# Reshaping a minibinder against an Escherichia coli adhesin

The target is an adhesin from Escherichia coli, possibly a single domain of it: MNTTLINRGEQWVHEGGVATGTIINRDGYQSVKSGGLATGTIINTGAEGGPDSENVSSGQMVGGTAESTTINKNGRQVIWSSGVARDTLIYAGGDQTVHGHALDTTLNGGYQYVHRTDLR

The starting binder has 91 residues: MRRLTITLTRNSDGETVTVDVDADDDVENEDVAEAAKKLLEENGGSFSAEEIEASAEGILSILNSDSDDDTFNRTMVFAGGKTVTLTIDID

Predicted complex (target, then binder):
């Protein structure tokens, strides 16, 4: 399913659900629940130039699986303990916070924060 | 006191159910439970219990945000390609 999220638009992907090609802009959010799948999500920089640019963010919260996510400036991906993100690309100003698993993450000016309270 | 107008829309065919709930400025789990109960009673079997329960979680999330907006939309994606839109209008 192709969806564009803006201005507090939210998409919730429940168990067994599949979202494809979601575009997250100004203050939009995608929540991928356990058993849900999001593929090809783009978290854009449009939030920076919006009406409340100083406090506007956009993000993807992953309790299930996210594949091929692109994170641009001011975008965030948060991977919870049950979550897996694969093939994430992070540009300058974007970041990924990992409590679960991040596989094949590419950092092109972005940041990855790994929280390993129970690991090495 | 605020009046909440809550609409569920099945995106495949546009089928809807709409309920109204009166809530104080501080929305509580009891207000959300009342909204879910009304949706379950008034949907005529058009929406599943899973969709209504997910909607109740969405209502609580929206009402606990610090947004000043009076209209909110959430798209919920379920197994089998089912998509339901939750819309909340606050008077």
């Amino acid at each position: 399913m192709n969806t564009t999220l803006i201005n507090r638009g939210e998409q919730w992907v429940h168990e067994g659900g599949v979202a494809t090609g979601t575009i997250i802009n100004r203050d939009g959010y995608q929540s991928v629940k356990s058993g849900g799948l999001a593929t090809g999500t783009i978290i854009n920089t449009g939030a920076e130039g919006g009406p409340d640019s100083e406090n506007v963010s956009s993000g993807q919260m992953v309790g299930g699986t996210a594949e091929s996510t692109t994170i641009n400036k001011n975008g965030r991906q948060v991977i919870w303990s049950s979550g897996v993100a694969r093939d994430t690309l992070i540009y300058a100003g974007g970041d990924q916070t990992v409590h679960g698993h991040a596989l094949d993450t590419t950092l092109n000016g972005g940041y990855q924060y790994v929280h390993r309270t129970d690991l090495r | 006191m605020r009046r909440l107008t809550i609409t569920l829309t099945r995106n495949s065919d546009g089928e809807t159910v709409t309920v109204d709930v009166d809530a104080d400025d501080d929305v509580e789990n009891e207000d959300v439970a009342e909204a879910a109960k009304k949706l379950l009673e008034e949907n005529g079997g058009s929406f599943s219990a899973e969709e209504i329960e997910a909607s109740a979680e969405g209502i609580l999330s929206i009402l606990n945000s610090d947004s000043d907006d009076d209209t909110f939309n959430r798209t919920m994606v379920f197994a089998g390609g089912k998509t339901v839109t939750l819309t909340i209008d606050i008077d």

Binder strand 3 pairs with a target strand, T75 making backbone hydrogen bonds to target E10 and W12, and V77 to W12 and H14. V77 also packs against target Q11, V13 and G17. Binder M76 and F78 lean on target H14, and A79 rests on G16. Salt bridges join binder E57, D69 and R74 to target K33, R8 and E10, respectively.

All structures and binding outcomes here are predictions from modelled interfaces, not measurements.

## Design 1

With E57R, D69Y, F78Y and A79L, the variant is predicted to bind more weakly than the start. No reliable pose emerges. The binder gives up the acids that paired with target K33 and R8, a plausible cost, though the larger residues at 78 and 79 could also contribute.

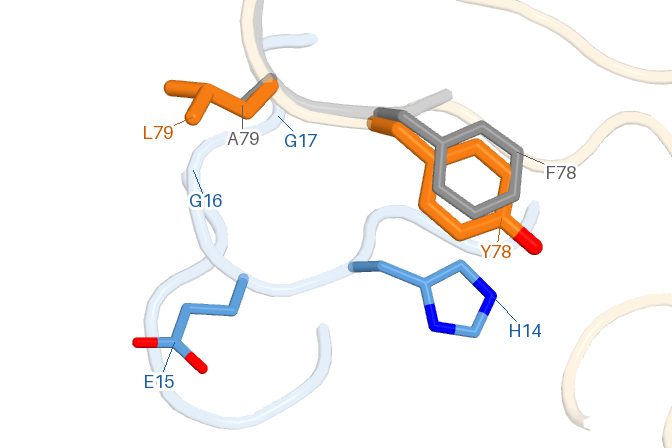
F78Y and A79L beside target H14 to G17, with old side chains gray, new ones orange and target residues blue. Throughout, dashed lines are the polar contacts of just the one model drawn; the text goes by what most predictions agree on, which may be fewer bonds.

## Design 2

The model estimates that A54K, T75Y and A79D greatly diminish binding. The placement is uncertain, but a bulky ring at 75 may disturb the strand pairing, and aspartate puts a charge where alanine rested on target G16.

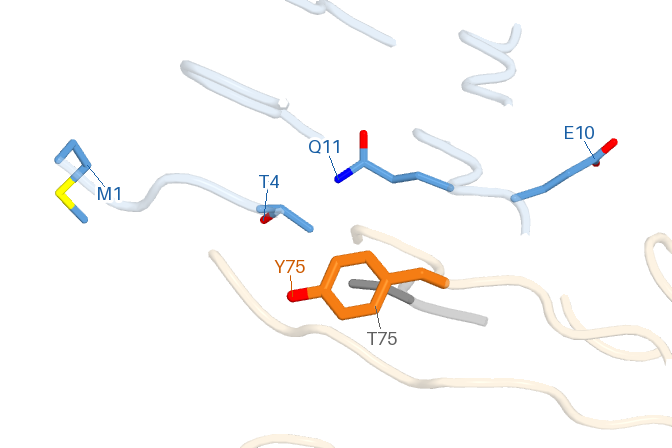
T75Y near target M1, T4, E10 and Q11.

## Design 3

Where E57R, N73Q and A79V are made, predicted affinity falls steeply. With no dependable pose, I can only suspect repulsion between binder R57 and target K33, or crowding of target G16 by valine. Binder N73 only grazed the target.

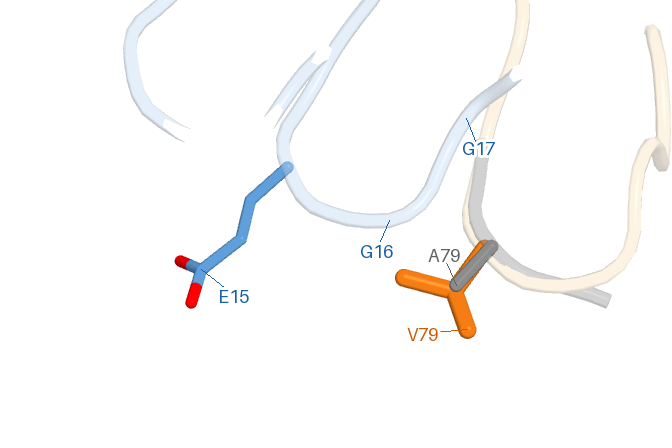
A79V, overlaid on the earlier pose, near target E15, G16 and G17.

## Design 4

The edits are G58A, R74K and F78Y, and the predicted hold is looser. The complex is poorly defined. Lysine keeps the charge that faced target E10, and tyrosine the ring that met H14, so even conservative chemistry is no guarantee.

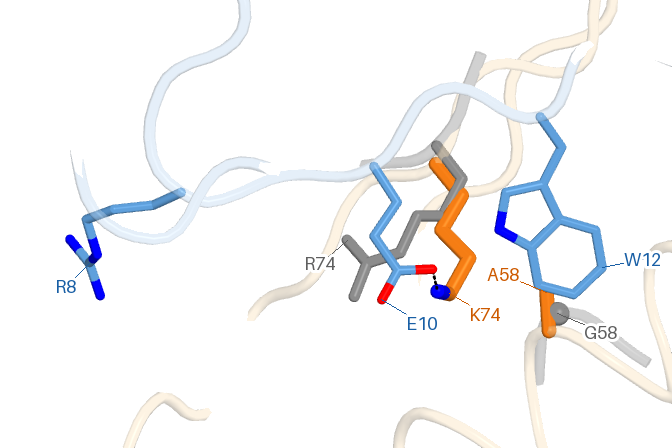
R74K and G58A near target R8, E10 and W12.

## Design 5

Against the best design so far, still the start, the M76W, A79E and G80A variant is expected to bind far more weakly. It finds no convincing pose. Tryptophan may fit target H14 less readily than flexible methionine, while the other edits add charge and bulk near target G16.

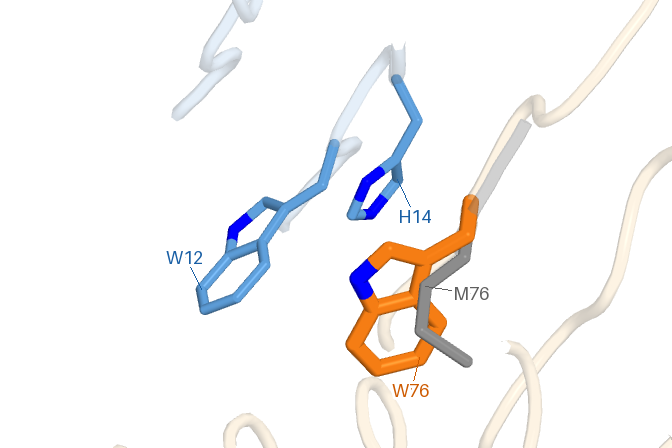
M76W beside target W12 and H14.

## Design 6

By the model's estimate, S61Y, M76I and F78T sharply reduce binding. The new contacts are unresolved. Both binder residues covering target H14 become shorter and branched, which may strip its packing, and tyrosine needs much more room near target W12 than serine did.

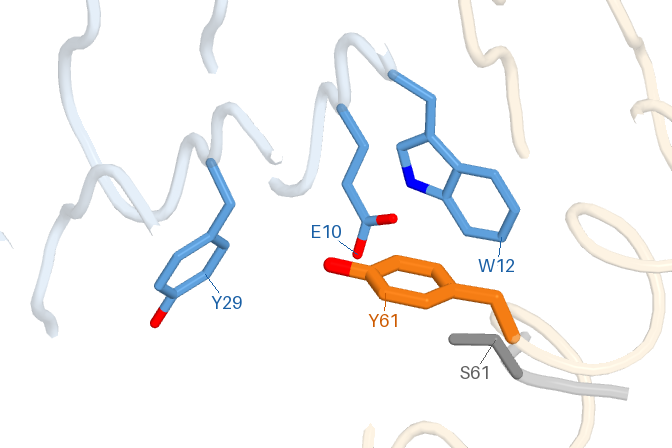
S61Y, overlaid on the earlier pose, near target E10, W12 and Y29.

## Design 7

With E57L, S61Y, R74M and F78N in place, computed affinity drops a long way. The binder loses the charges that met target K33 and E10, along with the ring on H14. Lacking a credible pose, I cannot divide the blame.

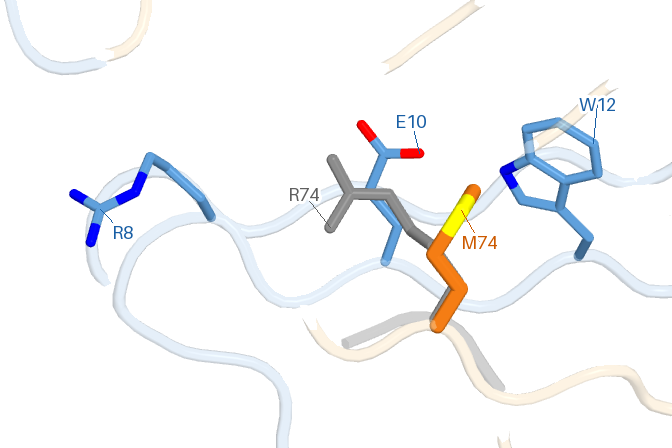
R74M, overlaid on the earlier pose, near target R8, E10 and W12.

## Design 8

Here the edits are G58A and T75R, and the modelled grip loosens. Binder A58 now packs on target W12, where glycine made no steady contact, and R75 keeps the backbone bonds to E10 and W12. These contacts do not explain the loss, though a long, charged side chain may suit position 75 poorly.

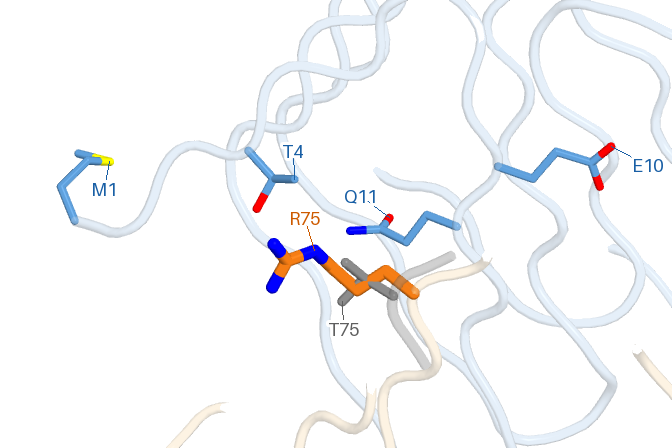
T75R near target M1, T4, E10 and Q11.

## Design 9

The G58I, S67H and A79F variant is predicted to bind much more weakly than the start. No pose is trustworthy. Isoleucine in helix 2 and phenylalanine by target G16 both replace very small residues, so crowding is a reasonable guess.

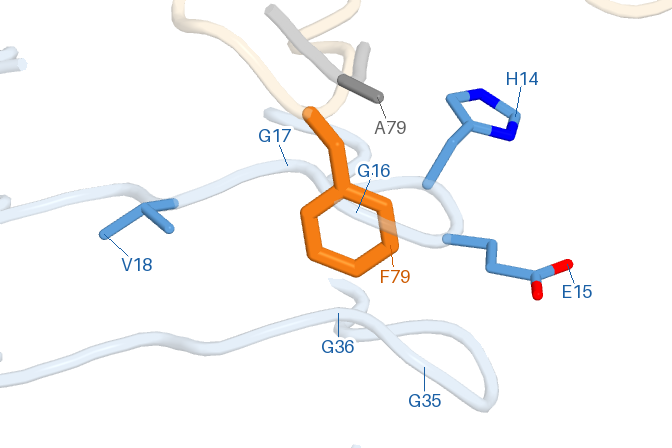
A79F, overlaid on the earlier pose, near target H14 to V18, G35 and G36.

## Design 10

The model estimates that G58A and R74I boost binding, making this the best design so far. Binder I74 gives up the salt bridge to target E10 but packs on both E10 and W12. A58 also meets W12, and binder A54 settles against target H14.

Nonpolar cover for the tryptophan ring seems worth more than the charge pair. G58A also appeared in designs 4 and 8, which points toward I74, although neither edit is tested alone.

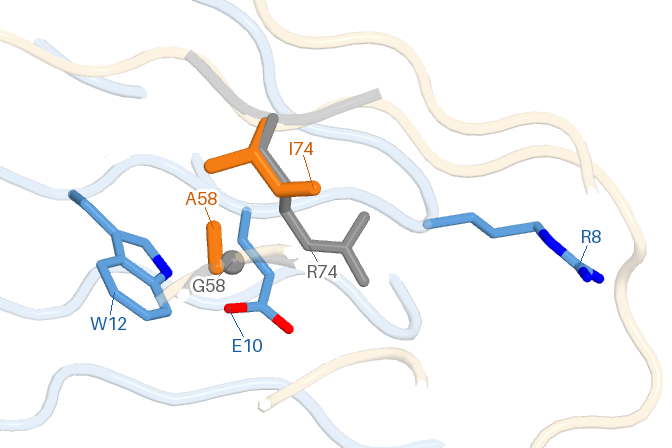
R74I and G58A near target R8, E10 and W12.

## Design 11

When T75I, V77I and T85K are added, predicted affinity climbs, and all three carry forward. The backbone bonds persist, while binder I77 keeps valine's contacts and also reaches target M1 and A19. Isoleucine's branched shape favors strands, and its extra carbon at 77 probably fills space better. Binder K85 makes no steady target contact.

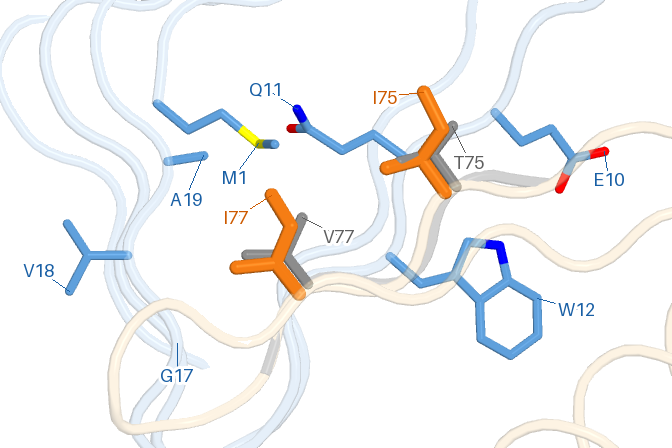
V77I and T75I near target M1, E10 to W12 and G17 to A19.

## Design 12

The edits are A54L, M76F and F78Q, and the expected hold is far looser than in design 11. The binder cannot be placed reliably. All three positions bordered target H14, so adding bulk at 54 and 76 while removing the ring at 78 may spoil that fit.

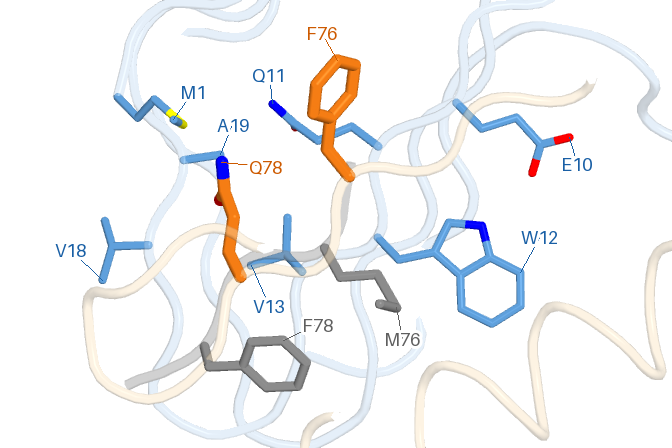
F78Q and M76F, overlaid on the earlier pose, with target M1, E10 to V13, V18 and A19.

## Design 13

Compared with design 11, the M1S, A54G, I59V and D91N variant is predicted to bind more tightly, and it becomes the best design so far. Binder G54 only brushes target W12 and H14, whereas alanine packed on H14. The other positions have no steady target contact, so the contacts leave the gain unexplained.

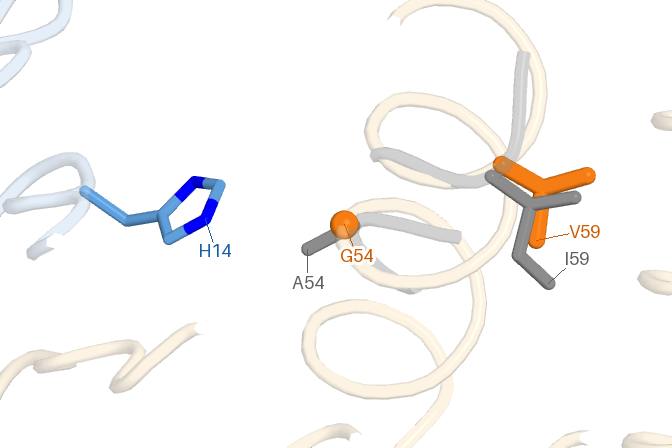
A54G and I59V with target H14.

## Design 14

In the model, A56R, I88Q and D89E strengthen binding, and they are kept. None of these binder positions touches the target steadily, before or after, and the salt bridge from binder E57 to target K33 disappears. An indirect effect on the binder's fold is possible, but the contacts give no reason for the improvement.

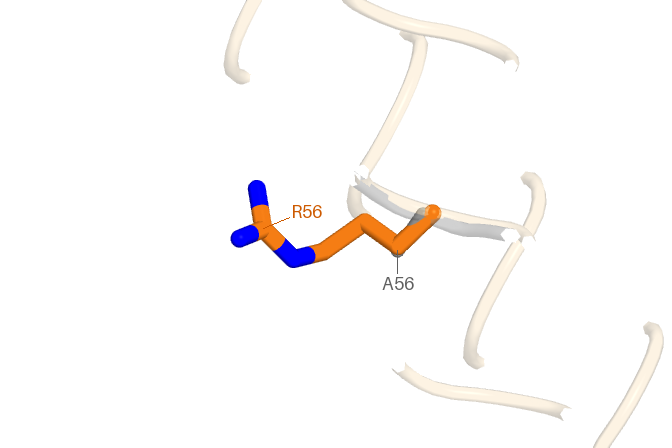
A56R, with no target residue close enough to be drawn.

## Design 15

Where S67D, I75L, I77H and F78Q are made, predicted affinity plunges relative to design 14. No firm pose remains. Histidine brings a polar ring where isoleucine packed against target V13 and A19, and glutamine removes the aromatic partner of target H14. Either could be costly.

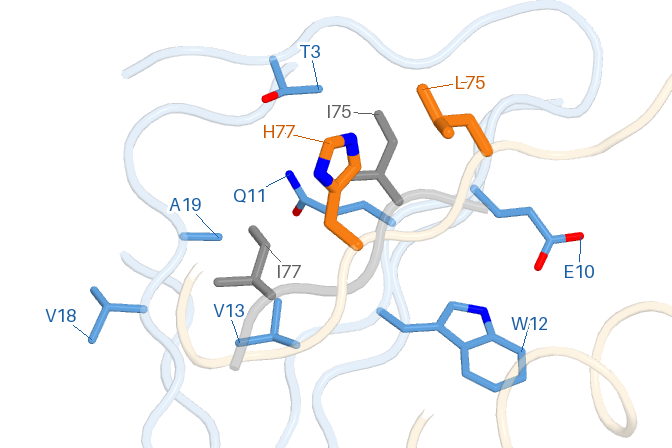
I77H and I75L, overlaid on the earlier pose, near target T3, E10 to V13, V18 and A19.

## Design 16

With S65Q, F72Y, I75L and A79F, the computed hold is much looser than in the best design so far. The pose is again doubtful. Leucine favors strands less than isoleucine, and phenylalanine may crowd target G16. Binder positions 65 and 72 had no steady target contact.

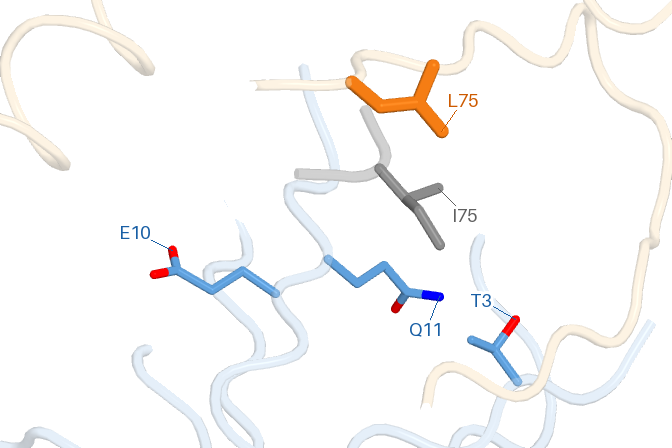
I75L, overlaid on the earlier pose, near target T3, E10 and Q11.

## Design 17

The E57G, S61G, M76F and F78L variant is expected to bind far more weakly than design 14. Its placement is unresolved. Glycines may loosen helix 2, binder S61 had come to pack on target W12, and both residues packing on H14 change shape.

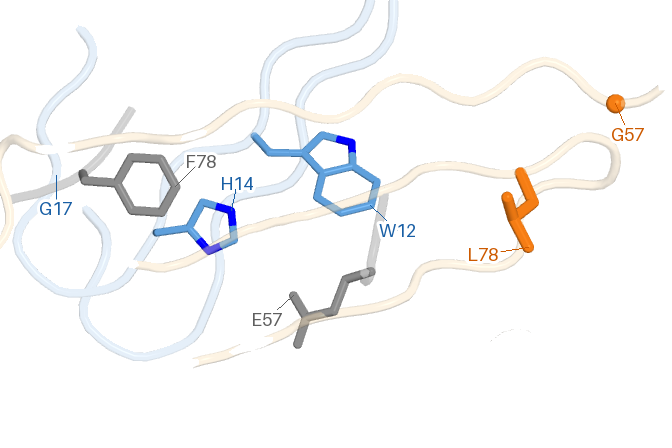
F78L and E57G, overlaid on the earlier pose, near target W12, H14 and G17.

## What this target wants

The best overall is design 14, which combines the edits of designs 10, 11, 13 and 14. It has a confidently modelled interface and is predicted to bind far better than the start.

Its sequence is: SRRLTITLTRNSDGETVTVDVDADDDVENEDVAEAAKKLLEENGGSFSAEEIEGSREAVLSILNSDSDDDTFNIIMIFAGGKTVKLTQEIN

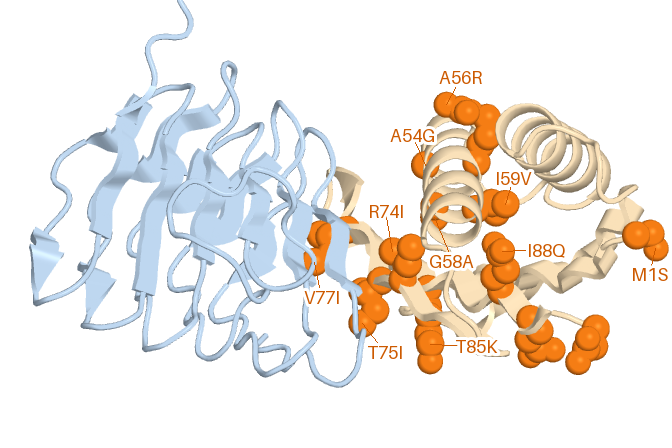
The final complex, with the target pale blue, the binder pale orange and side chains that differ from the start as orange spheres.

The predictions favor a binder strand whose residues 75 and 77 pair with the backbone of target E10, W12 and H14. Isoleucine suits both, and at 77 it packs against target Q11, V13, G17 and A19. Target W12 is best served by binder I74 and the small A58 and S61. Binder D69 retains its salt bridge to target R8, while the best design does without those to E10 and K33.

The predictions also favor keeping binder M76 and F78 against target H14, and little A79 against G16. Every design that altered one of these fared worse, as did those with tyrosine, arginine or leucine at 75, or histidine at 77. Those edits always came with others, so they are choices to avoid provisionally rather than proven individual causes.